Swapping residues in a nanobody against pyrimidine/purine nucleoside phosphorylase

The target is a bacterial pyrimidine/purine nucleoside phosphorylase: MSKKINNATIVQNANVYFDGKVNSRTVETADGEIVTLGFMQPGSYEFNTSSTELMTVLNGSMVIKRENDDDWKEFTAGTSFTVAKDSSFQVKVDTFADYSCSYS

The starting nanobody, numbered sequentially along its chain: QVQLVESGGGLVQAGGSLRLSCVVSGSSIELRLLGWYRQAPGKQRELVAAIDGDGDTKYVDSVKGRFTISKDNAKKTVYLQMNSLKPEDTADYFCNLQVPPPPRSDVWGQGTQVTVSS

Predicted structure:
């Protein structure tokens, strides 16, 4: 089931990465939590973290590798993974990935 | 700390060739967006060429067929092969590495000067 975020403040301009292949929007929830809602086209990417991130795949899939992972791991719609602060992770997307990211 | 150091610039006659190198330290480059930009005196910095994690490249129209971007992931080095150089290619050339998301989005080198004499 699709989750709703009610009464949120939305930063109007998208965050755009990798020449437009990845975009996200920053959303502040009614509770003051920061979430980014993003979309990745097919491709290969690397992201840095400055906070602990909880990544949730909403549609599609992604295959990721964090600094401490031994191998690539696939995450499909309805699944989540955590990335440690001050780290990085690599992402490969075959079709598309629709995701949310929360920060702590 | 991520750092980029360009080299290979210099003075060259029109029609000549140069190969620029950019060595990256403090980050892998394999799955990052890398680019070469240039800035001539009195002009804004413009994209020249880019290469992404899938090996896809793009070029500004004025250099297509003359310039080639490539990389060596093991050496953490990105290259710009510049052939058939023209006086209008005279500029400072800068390497760029994209490190999303903010607060750090892009890391720049200090540049290398290319001067093409007629």
């Amino acid at each position: 089931m699709s989750k709703k975020i009610n009464n949120a403040t939305i930063v109007q301009n998208a965050n755009v990465y990798f020449d437009g292949k990845v975009n996200s929007r920053t959303v502040e929830t009614a509770d003051g939590e920061i979430v980014t809602l993003g979309f990745m086209q097919p491709g290969s990417y690397e992201f840095n973290t400055s906070s602990t991130e909880l990544m949730t795949v909403l549609n599609g899939s992604m295959v990721i590798k964090r600094e401490n992972d031994d191998d690539w791991k696939e995450f499909t719609a309805g699944t989540s993974f955590t990335v440690a602060k001050d780290s990085s992770f690599q992402v490969k997307v075959d079709t598309f990935a629709d995701y949310s990211c929360s920060y702590s | 700390q991520v750092q980029l150091v360009e080299s290979g610039g210099g003075l060259v006659q029109a029609g000549g060739s140069l190969r620029l190198s950019c060595v990256v330290s403090g980050s892998s480059i394999e799955l990052r967006l890398l680019g070469w930009y240039r800035q001539a005196p009195g002009k804004q910095r413009e994209l020249v060429a880019a290469i992404d994690g899938d090996g896809d490249t793009k070029y500004v129209d004025s250099v297509k067929g003359r310039f080639t971007i490539s990389k060596d992931n093991a050496k953490k080095t990105v290259y710009l092969q510049m052939n058939s150089l023209k006086p209008e290619d005279t500029a400072d050339y800068f390497c760029n590495l994209q490190v999303p998301p903010p607060p750090r989005s892009d890391v720049w080198g200090q540049g290398t000067q290319v001067t093409v004499s007629s």

All structures and binding outcomes described here are computed predictions, and none has been measured.

Q: What happens with D54->G in the binder's CDR2?

A: The predicted loss is large. D54 rests against target G43 and S44 and hydrogen-bonds to both the backbone and side chain of S44. Glycine has no carboxylate to make those bonds, which may be why the mutant cannot be placed reliably on the target. The starting design remains the template, the best design so far.

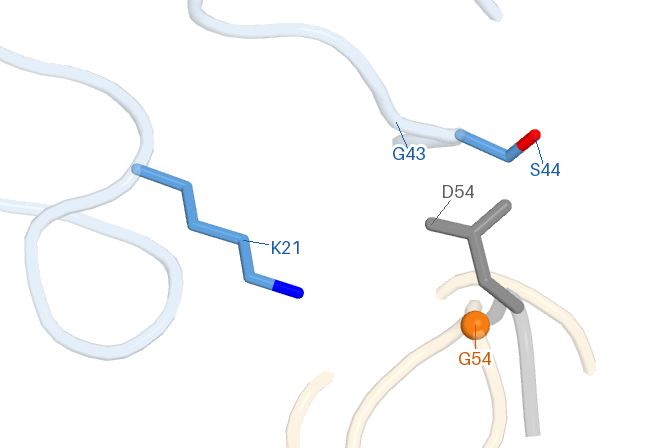
D54->G beside target K21, G43 and S44, with the old side chain in gray, the new one in orange and target residues in blue. Each close-up shows one of several predicted models, with close polar atoms joined by dashes; the text follows the consensus of the predictions, so the two can differ.

Q: How does L31->F in CDR1 fare?

A: The modelled interface improves. L31 lies against target S44, Y45 and Q90, and its backbone hydrogen-bonds to that of E46. Phenylalanine keeps all this and extends the packing to E46, W72 and K92, so the broader ring probably fills this surface better. The mutant becomes the template.

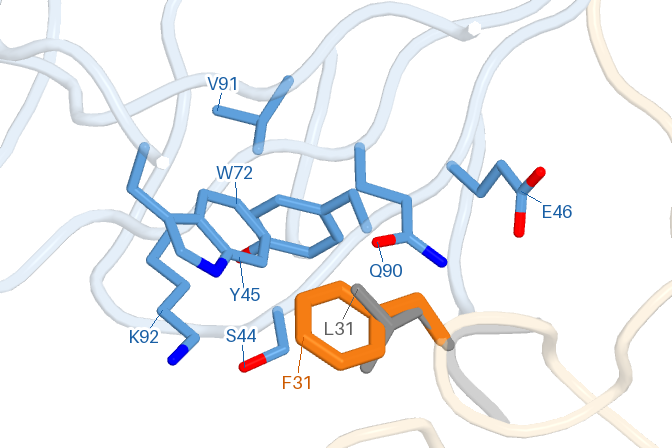
L31->F among target S44, Y45, E46, W72, Q90 and K92.

Q: What comes of S28->K in CDR1?

A: The prediction is essentially unchanged. Serine's hydrogen bond to target E46 disappears, and lysine only grazes target Q90, which suggests that the bond is dispensable. The template keeps S28.

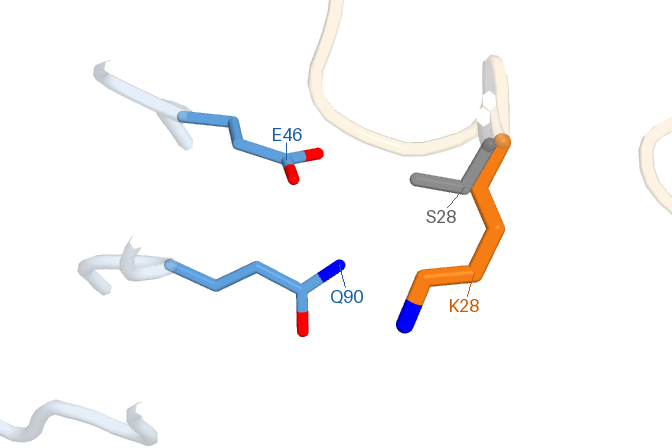
S28->K with target E46 and Q90.

Q: What about F31->T/D54->S, spanning CDR1 and CDR2?

A: The modelled interface deteriorates sharply, and no dependable binding arrangement emerges. Threonine is probably too small to cover the target patch around Y45, W72 and K92, while serine may not reproduce aspartate's bonds to target S44. Their separate effects are unknown, and neither swap is kept.

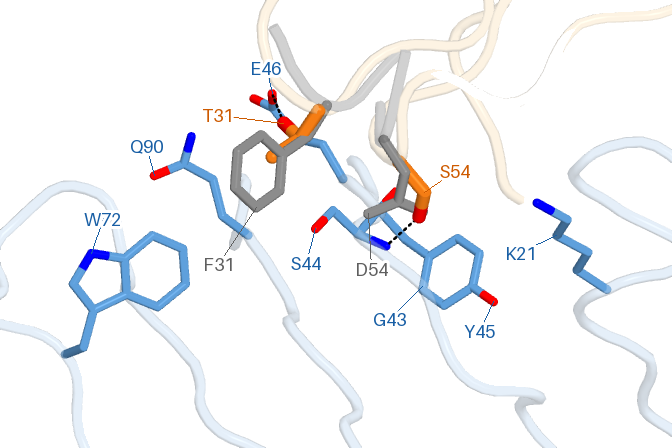
F31->T/D54->S with target K21, G43, S44, Y45, E46, W72 and Q90.

Q: What does G53->D do in CDR2?

A: It brings a large predicted loss. G53 only brushes target S44, yet with aspartate the binder's placement becomes uncertain. There may be no room for a side chain, or the loop may need glycine's flexibility, or another acid between binder D52 and D54 may be unfavorable. Glycine stays.

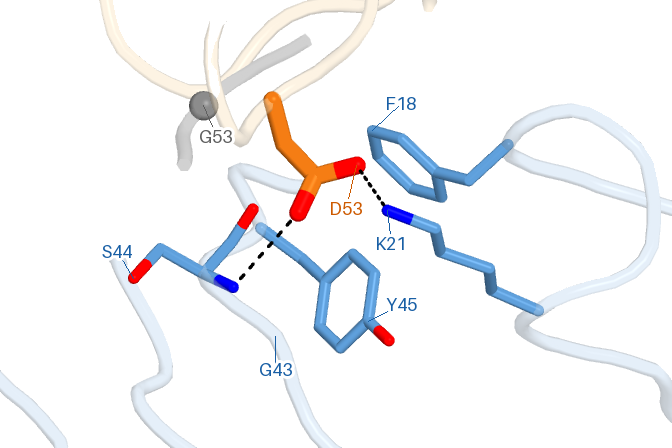
G53->D near target F18, K21, G43, S44 and Y45.

Q: How does R32->Y in CDR1 compare with the template?

A: The result is a predicted loss. Both residues lean on target E46 and hydrogen-bond to target N48, but only arginine forms a salt bridge with E46. The missing positive charge is the likely cause, and R32 is retained.

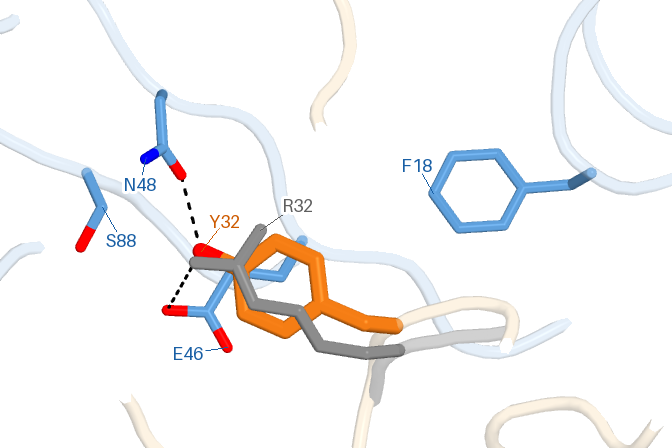
R32->Y with target F18, E46, N48 and S88.

Q: What follows from A50->H in CDR2?

A: This is a predicted gain. Alanine makes no lasting contact, whereas histidine reaches target D19, resting against it and forming a hydrogen bond. Binder K58 stops packing against D19, but a longer polar side chain at position 50 appears to more than compensate. H50 joins F31 in the template.

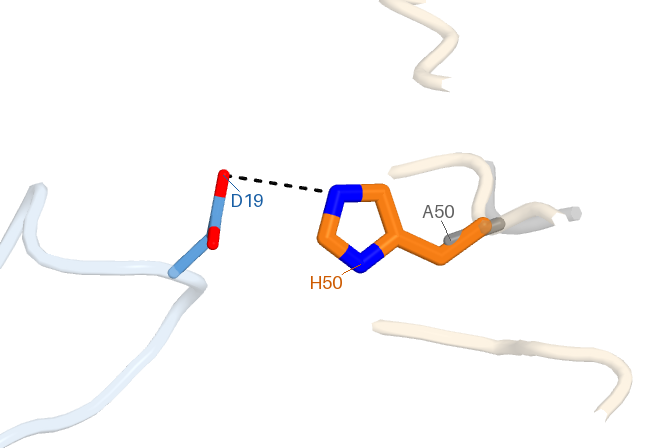
A50->H beside target D19.

Q: What is the effect of R32->T/L33->F in CDR1?

A: A large predicted loss follows. Threonine still meets target E46 but gives up the salt bridge and the hydrogen bond to target N48. Phenylalanine spreads from target F18 onto D19, K21 and Y45, and binder Q98 gains packing against F18.

Meanwhile, binder H50 and D54 lose their packing against D19 and S44 respectively, and binder D56 loses its salt bridge to K21. The ring may be crowding CDR2, though the pair does not isolate either swap. Both are dropped.

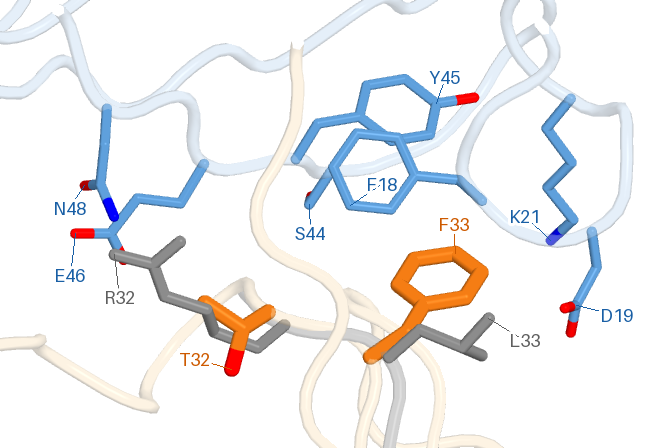
R32->T/L33->F among target F18, D19, K21, S44, Y45, E46 and N48.

Q: What happens with S28->W in CDR1?

A: The modelled interface deteriorates. Tryptophan loses the hydrogen bond to target E46 and finds no stable partner, although binder P103 now meets target S50. Lysine lost the same bond harmlessly, so the bulky ring is the more plausible problem. The template is unchanged.

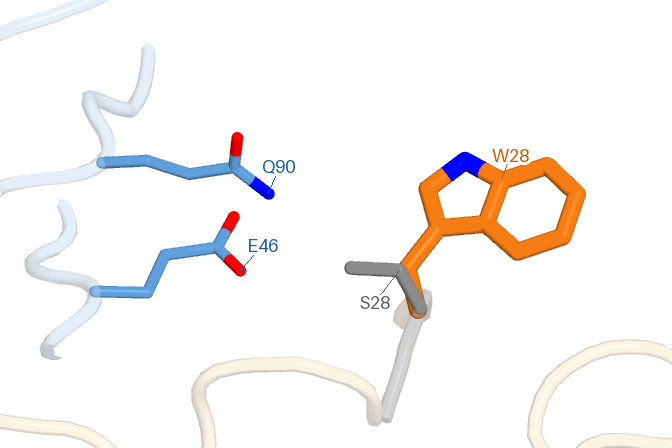
S28->W with target E46 and Q90.

Q: How does P102->N in CDR3 fare?

A: The prediction stays about level. Proline sits against target Y17, while asparagine only skims it, so this contact seems to contribute little. The template keeps proline.

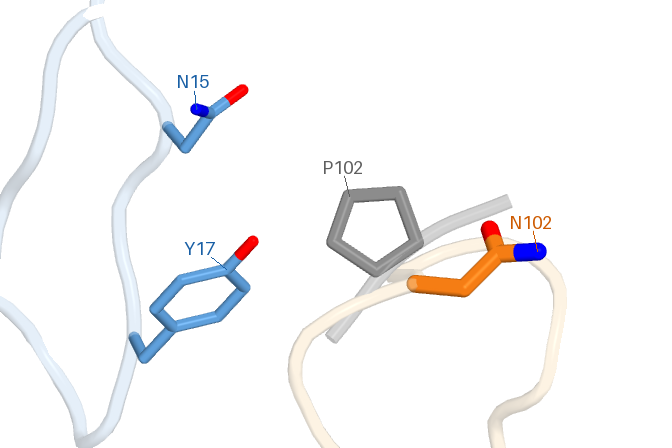
P102->N near target N15 and Y17.

Q: What does F31->G do in CDR1?

A: The modelled interface deteriorates greatly. The backbone hydrogen bond to target E46 survives, but the packing against target S44, Y45, W72, Q90 and K92 vanishes, as does that of binder H50 against target D19. New contacts from binder E30, D54 and K58 to target Q90, K21 and D19 respectively do not compensate. This points to the ring as a major anchor, and F31 stays.

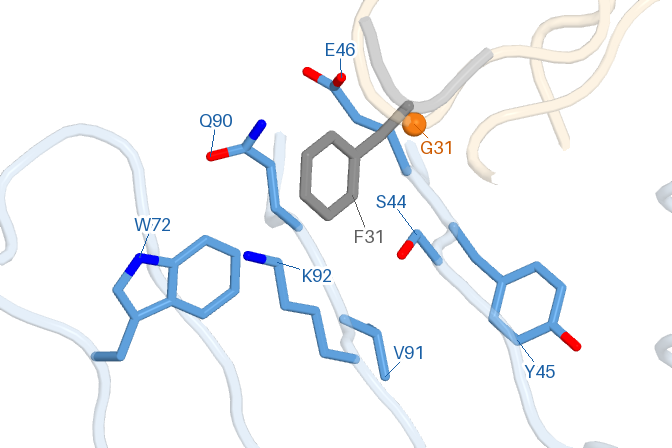
F31->G among target S44, Y45, E46, W72, Q90 and K92.

Q: What comes of V99->N in CDR3?

A: There is no clear predicted change. Valine's packing against target N48 gives way to a hydrogen bond. Binder P100 adds a backbone hydrogen bond to N48, binder D54 a salt bridge to target K21, and binder P103 a contact with target S50. Extra contacts need not mean a better design, and the swap is not adopted.

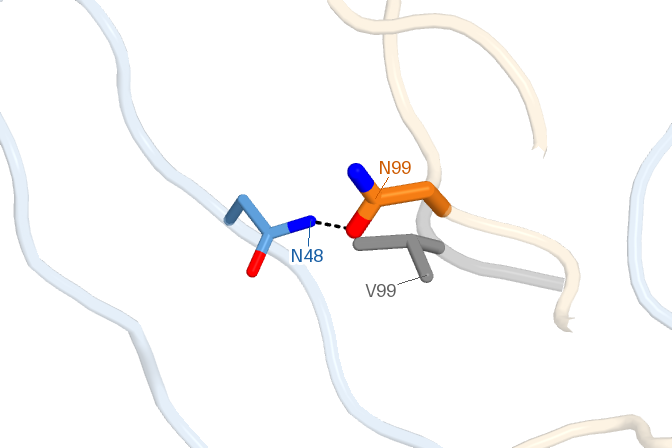
V99->N beside target N48.

Q: What about D52->S in CDR2?

A: It gives a predicted loss. Aspartate forms a salt bridge with target K21, while the shorter, neutral serine has no persistent contact. The binder's neighboring acids apparently cannot substitute for it, so D52 remains.

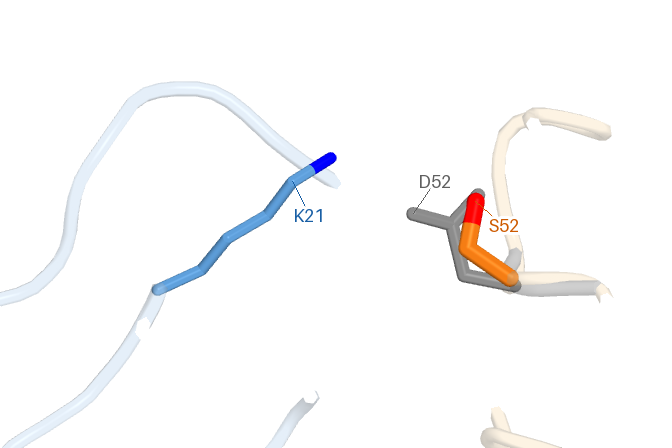
D52->S beside target K21.

Q: What is the effect of V99->K/P102->N in CDR3?

A: The modelled interface improves. Lysine lies against target N48 as valine did, and N102 lets go of target Y17. Binder D54 gains a salt bridge to target K21, while binder S28 and Q98 lose their hydrogen bonds to target E46 and the F18 backbone respectively.

These contacts do not readily explain the gain. P102->N alone was neutral, which suggests that lysine matters, by itself or together with asparagine. Both swaps enter the template.

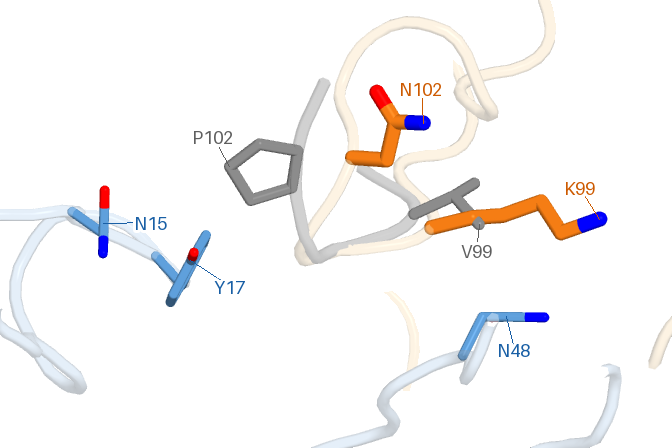
V99->K/P102->N with target N15, Y17 and N48.

Q: How does F31->K in CDR1 compare?

A: The predicted loss is large, and the mutant has no trustworthy position on the target. Lysine is long but narrow and charged, probably a poor replacement for a flat ring against target Y45 and W72, and target K92 may repel it. The template keeps F31.

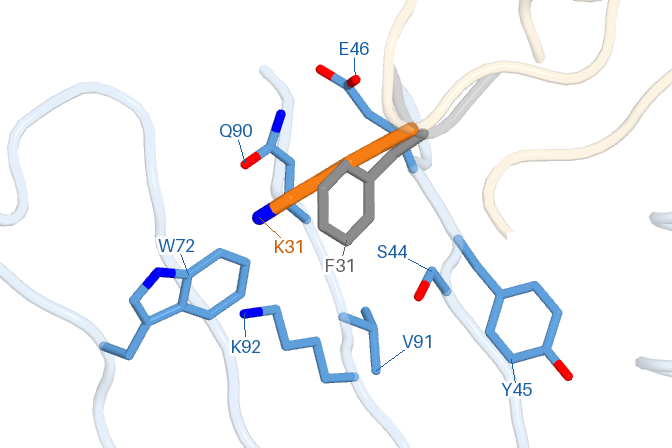
F31->K laid onto the template's pose, with target S44, Y45, E46, W72, Q90 and K92.

Q: What happens with L33->K/K99->S, in CDR1 and CDR3?

A: Together they give a predicted loss. K33 keeps leucine's contact with target F18 and forms a salt bridge with target D19. However, binder K58 loses its own bridge to D19, and binder D52 ends up near that like charge. S99 retains little of lysine's contact with target N48. Either swap could be responsible, and neither is carried forward.

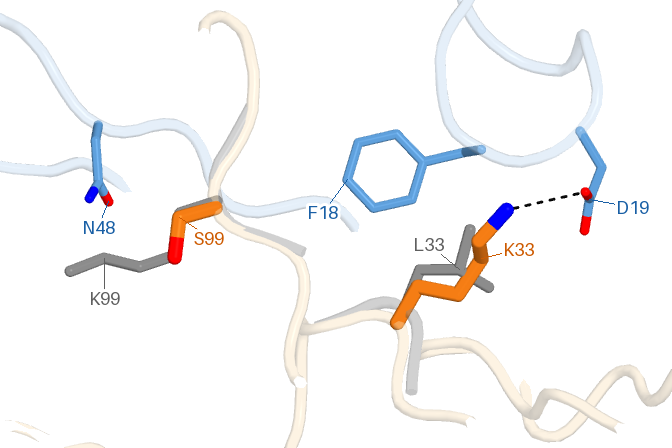
L33->K/K99->S with target F18, D19 and N48.

Q: What does P100->A do in CDR3?

A: The modelled interface deteriorates. Alanine preserves the contacts with target Y17 and F47 and the backbone hydrogen bond to N48, but no longer reaches F18. Binder S28 and Q98 regain their hydrogen bonds, and Q98 meets Y17, without making up the difference. Proline probably fills this aromatic patch better and stiffens the loop, and it is retained.

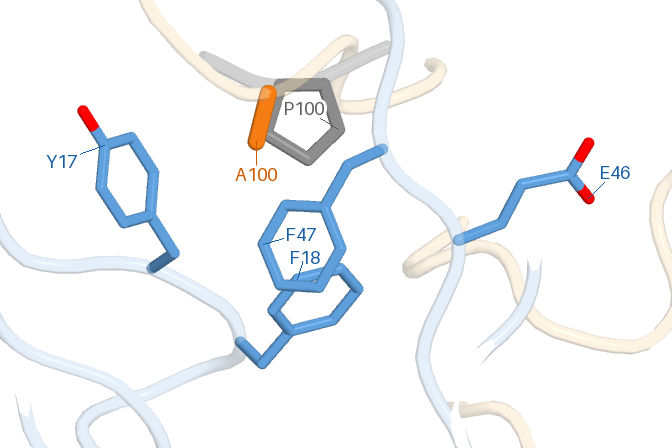
P100->A among target Y17, F18, E46 and F47.

Q: What follows from S28->L in CDR1?

A: The prediction holds roughly steady. In this template serine only brushes target E46 and Q90, and leucine just grazes Q90. Binder K58 loses its salt bridge to target D19 at no evident cost. S28 stays.

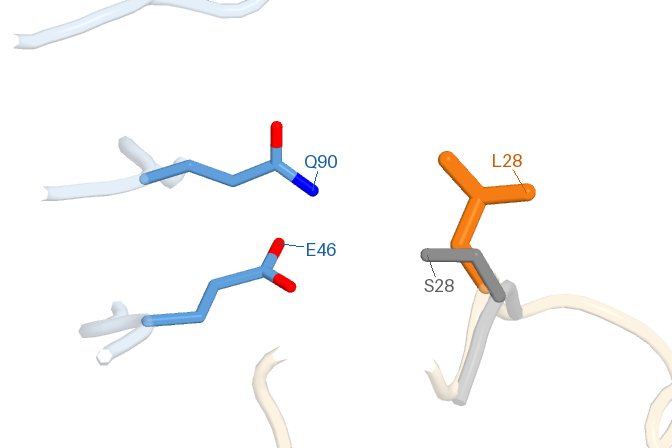
S28->L with target E46 and Q90.

Q: How does K58->G in CDR2 fare?

A: The modelled outcome is about the same. Glycine gives up the salt bridge to target D19 and makes no regular contact in its place. The bridge appears expendable, perhaps because binder H50 also engages D19. The template keeps K58.

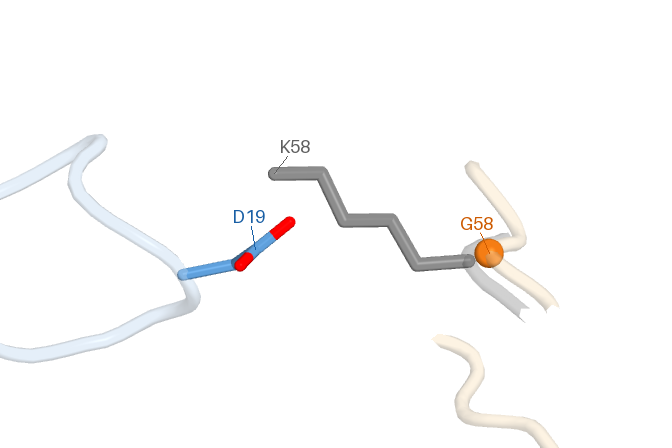
K58->G beside target D19.

The best design overall carries L31->F/A50->H/V99->K/P102->N, with a confidently modelled interface and a large predicted gain over the start: QVQLVESGGGLVQAGGSLRLSCVVSGSSIEFRLLGWYRQAPGKQRELVAHIDGDGDTKYVDSVKGRFTISKDNAKKTVYLQMNSLKPEDTADYFCNLQKPPNPRSDVWGQGTQVTVSS

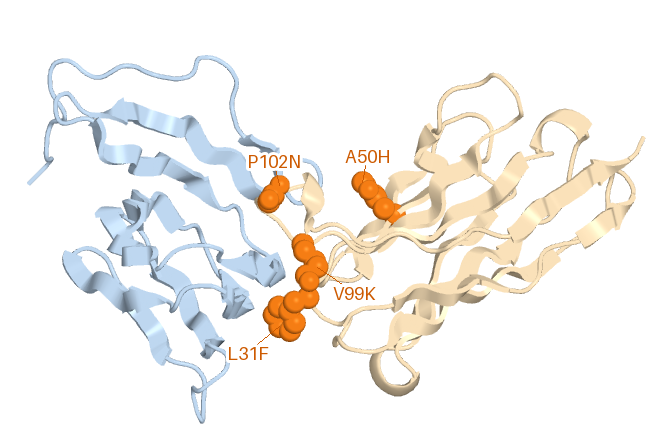
The whole final complex, with the target in pale blue, the binder in pale orange and side chains that differ from the start as orange spheres.

Against this target, the predictions favor a binder with well-fitted nonpolar anchors. Binder position 31 does best with phenylalanine, spread over the target surface formed by S44, Y45, E46, W72, Q90 and K92. Position 100 prefers proline to alanine against target Y17, F18 and F47. Both also hydrogen-bond through their backbones to a target strand, at E46 and N48 respectively.

Around those anchors, the predictions favor complementary polar groups: arginine at binder position 32 for target E46 and N48, histidine at 50 for target D19, aspartate at 52 for target K21, and aspartate at 54 for target S44 and K21, with glycine kept at 53. Lysine at 99 with asparagine at 102 is favored as a pair, for unclear reasons. Position 58 tolerates glycine, and position 28 accepts lysine or leucine.

The predictions argue against a tiny or positively charged residue at binder position 31, removing the charge at 32, 52 or 54, aspartate at 53 and tryptophan at 28. Leucine is the safest choice at 33, although its replacements appear only alongside other swaps.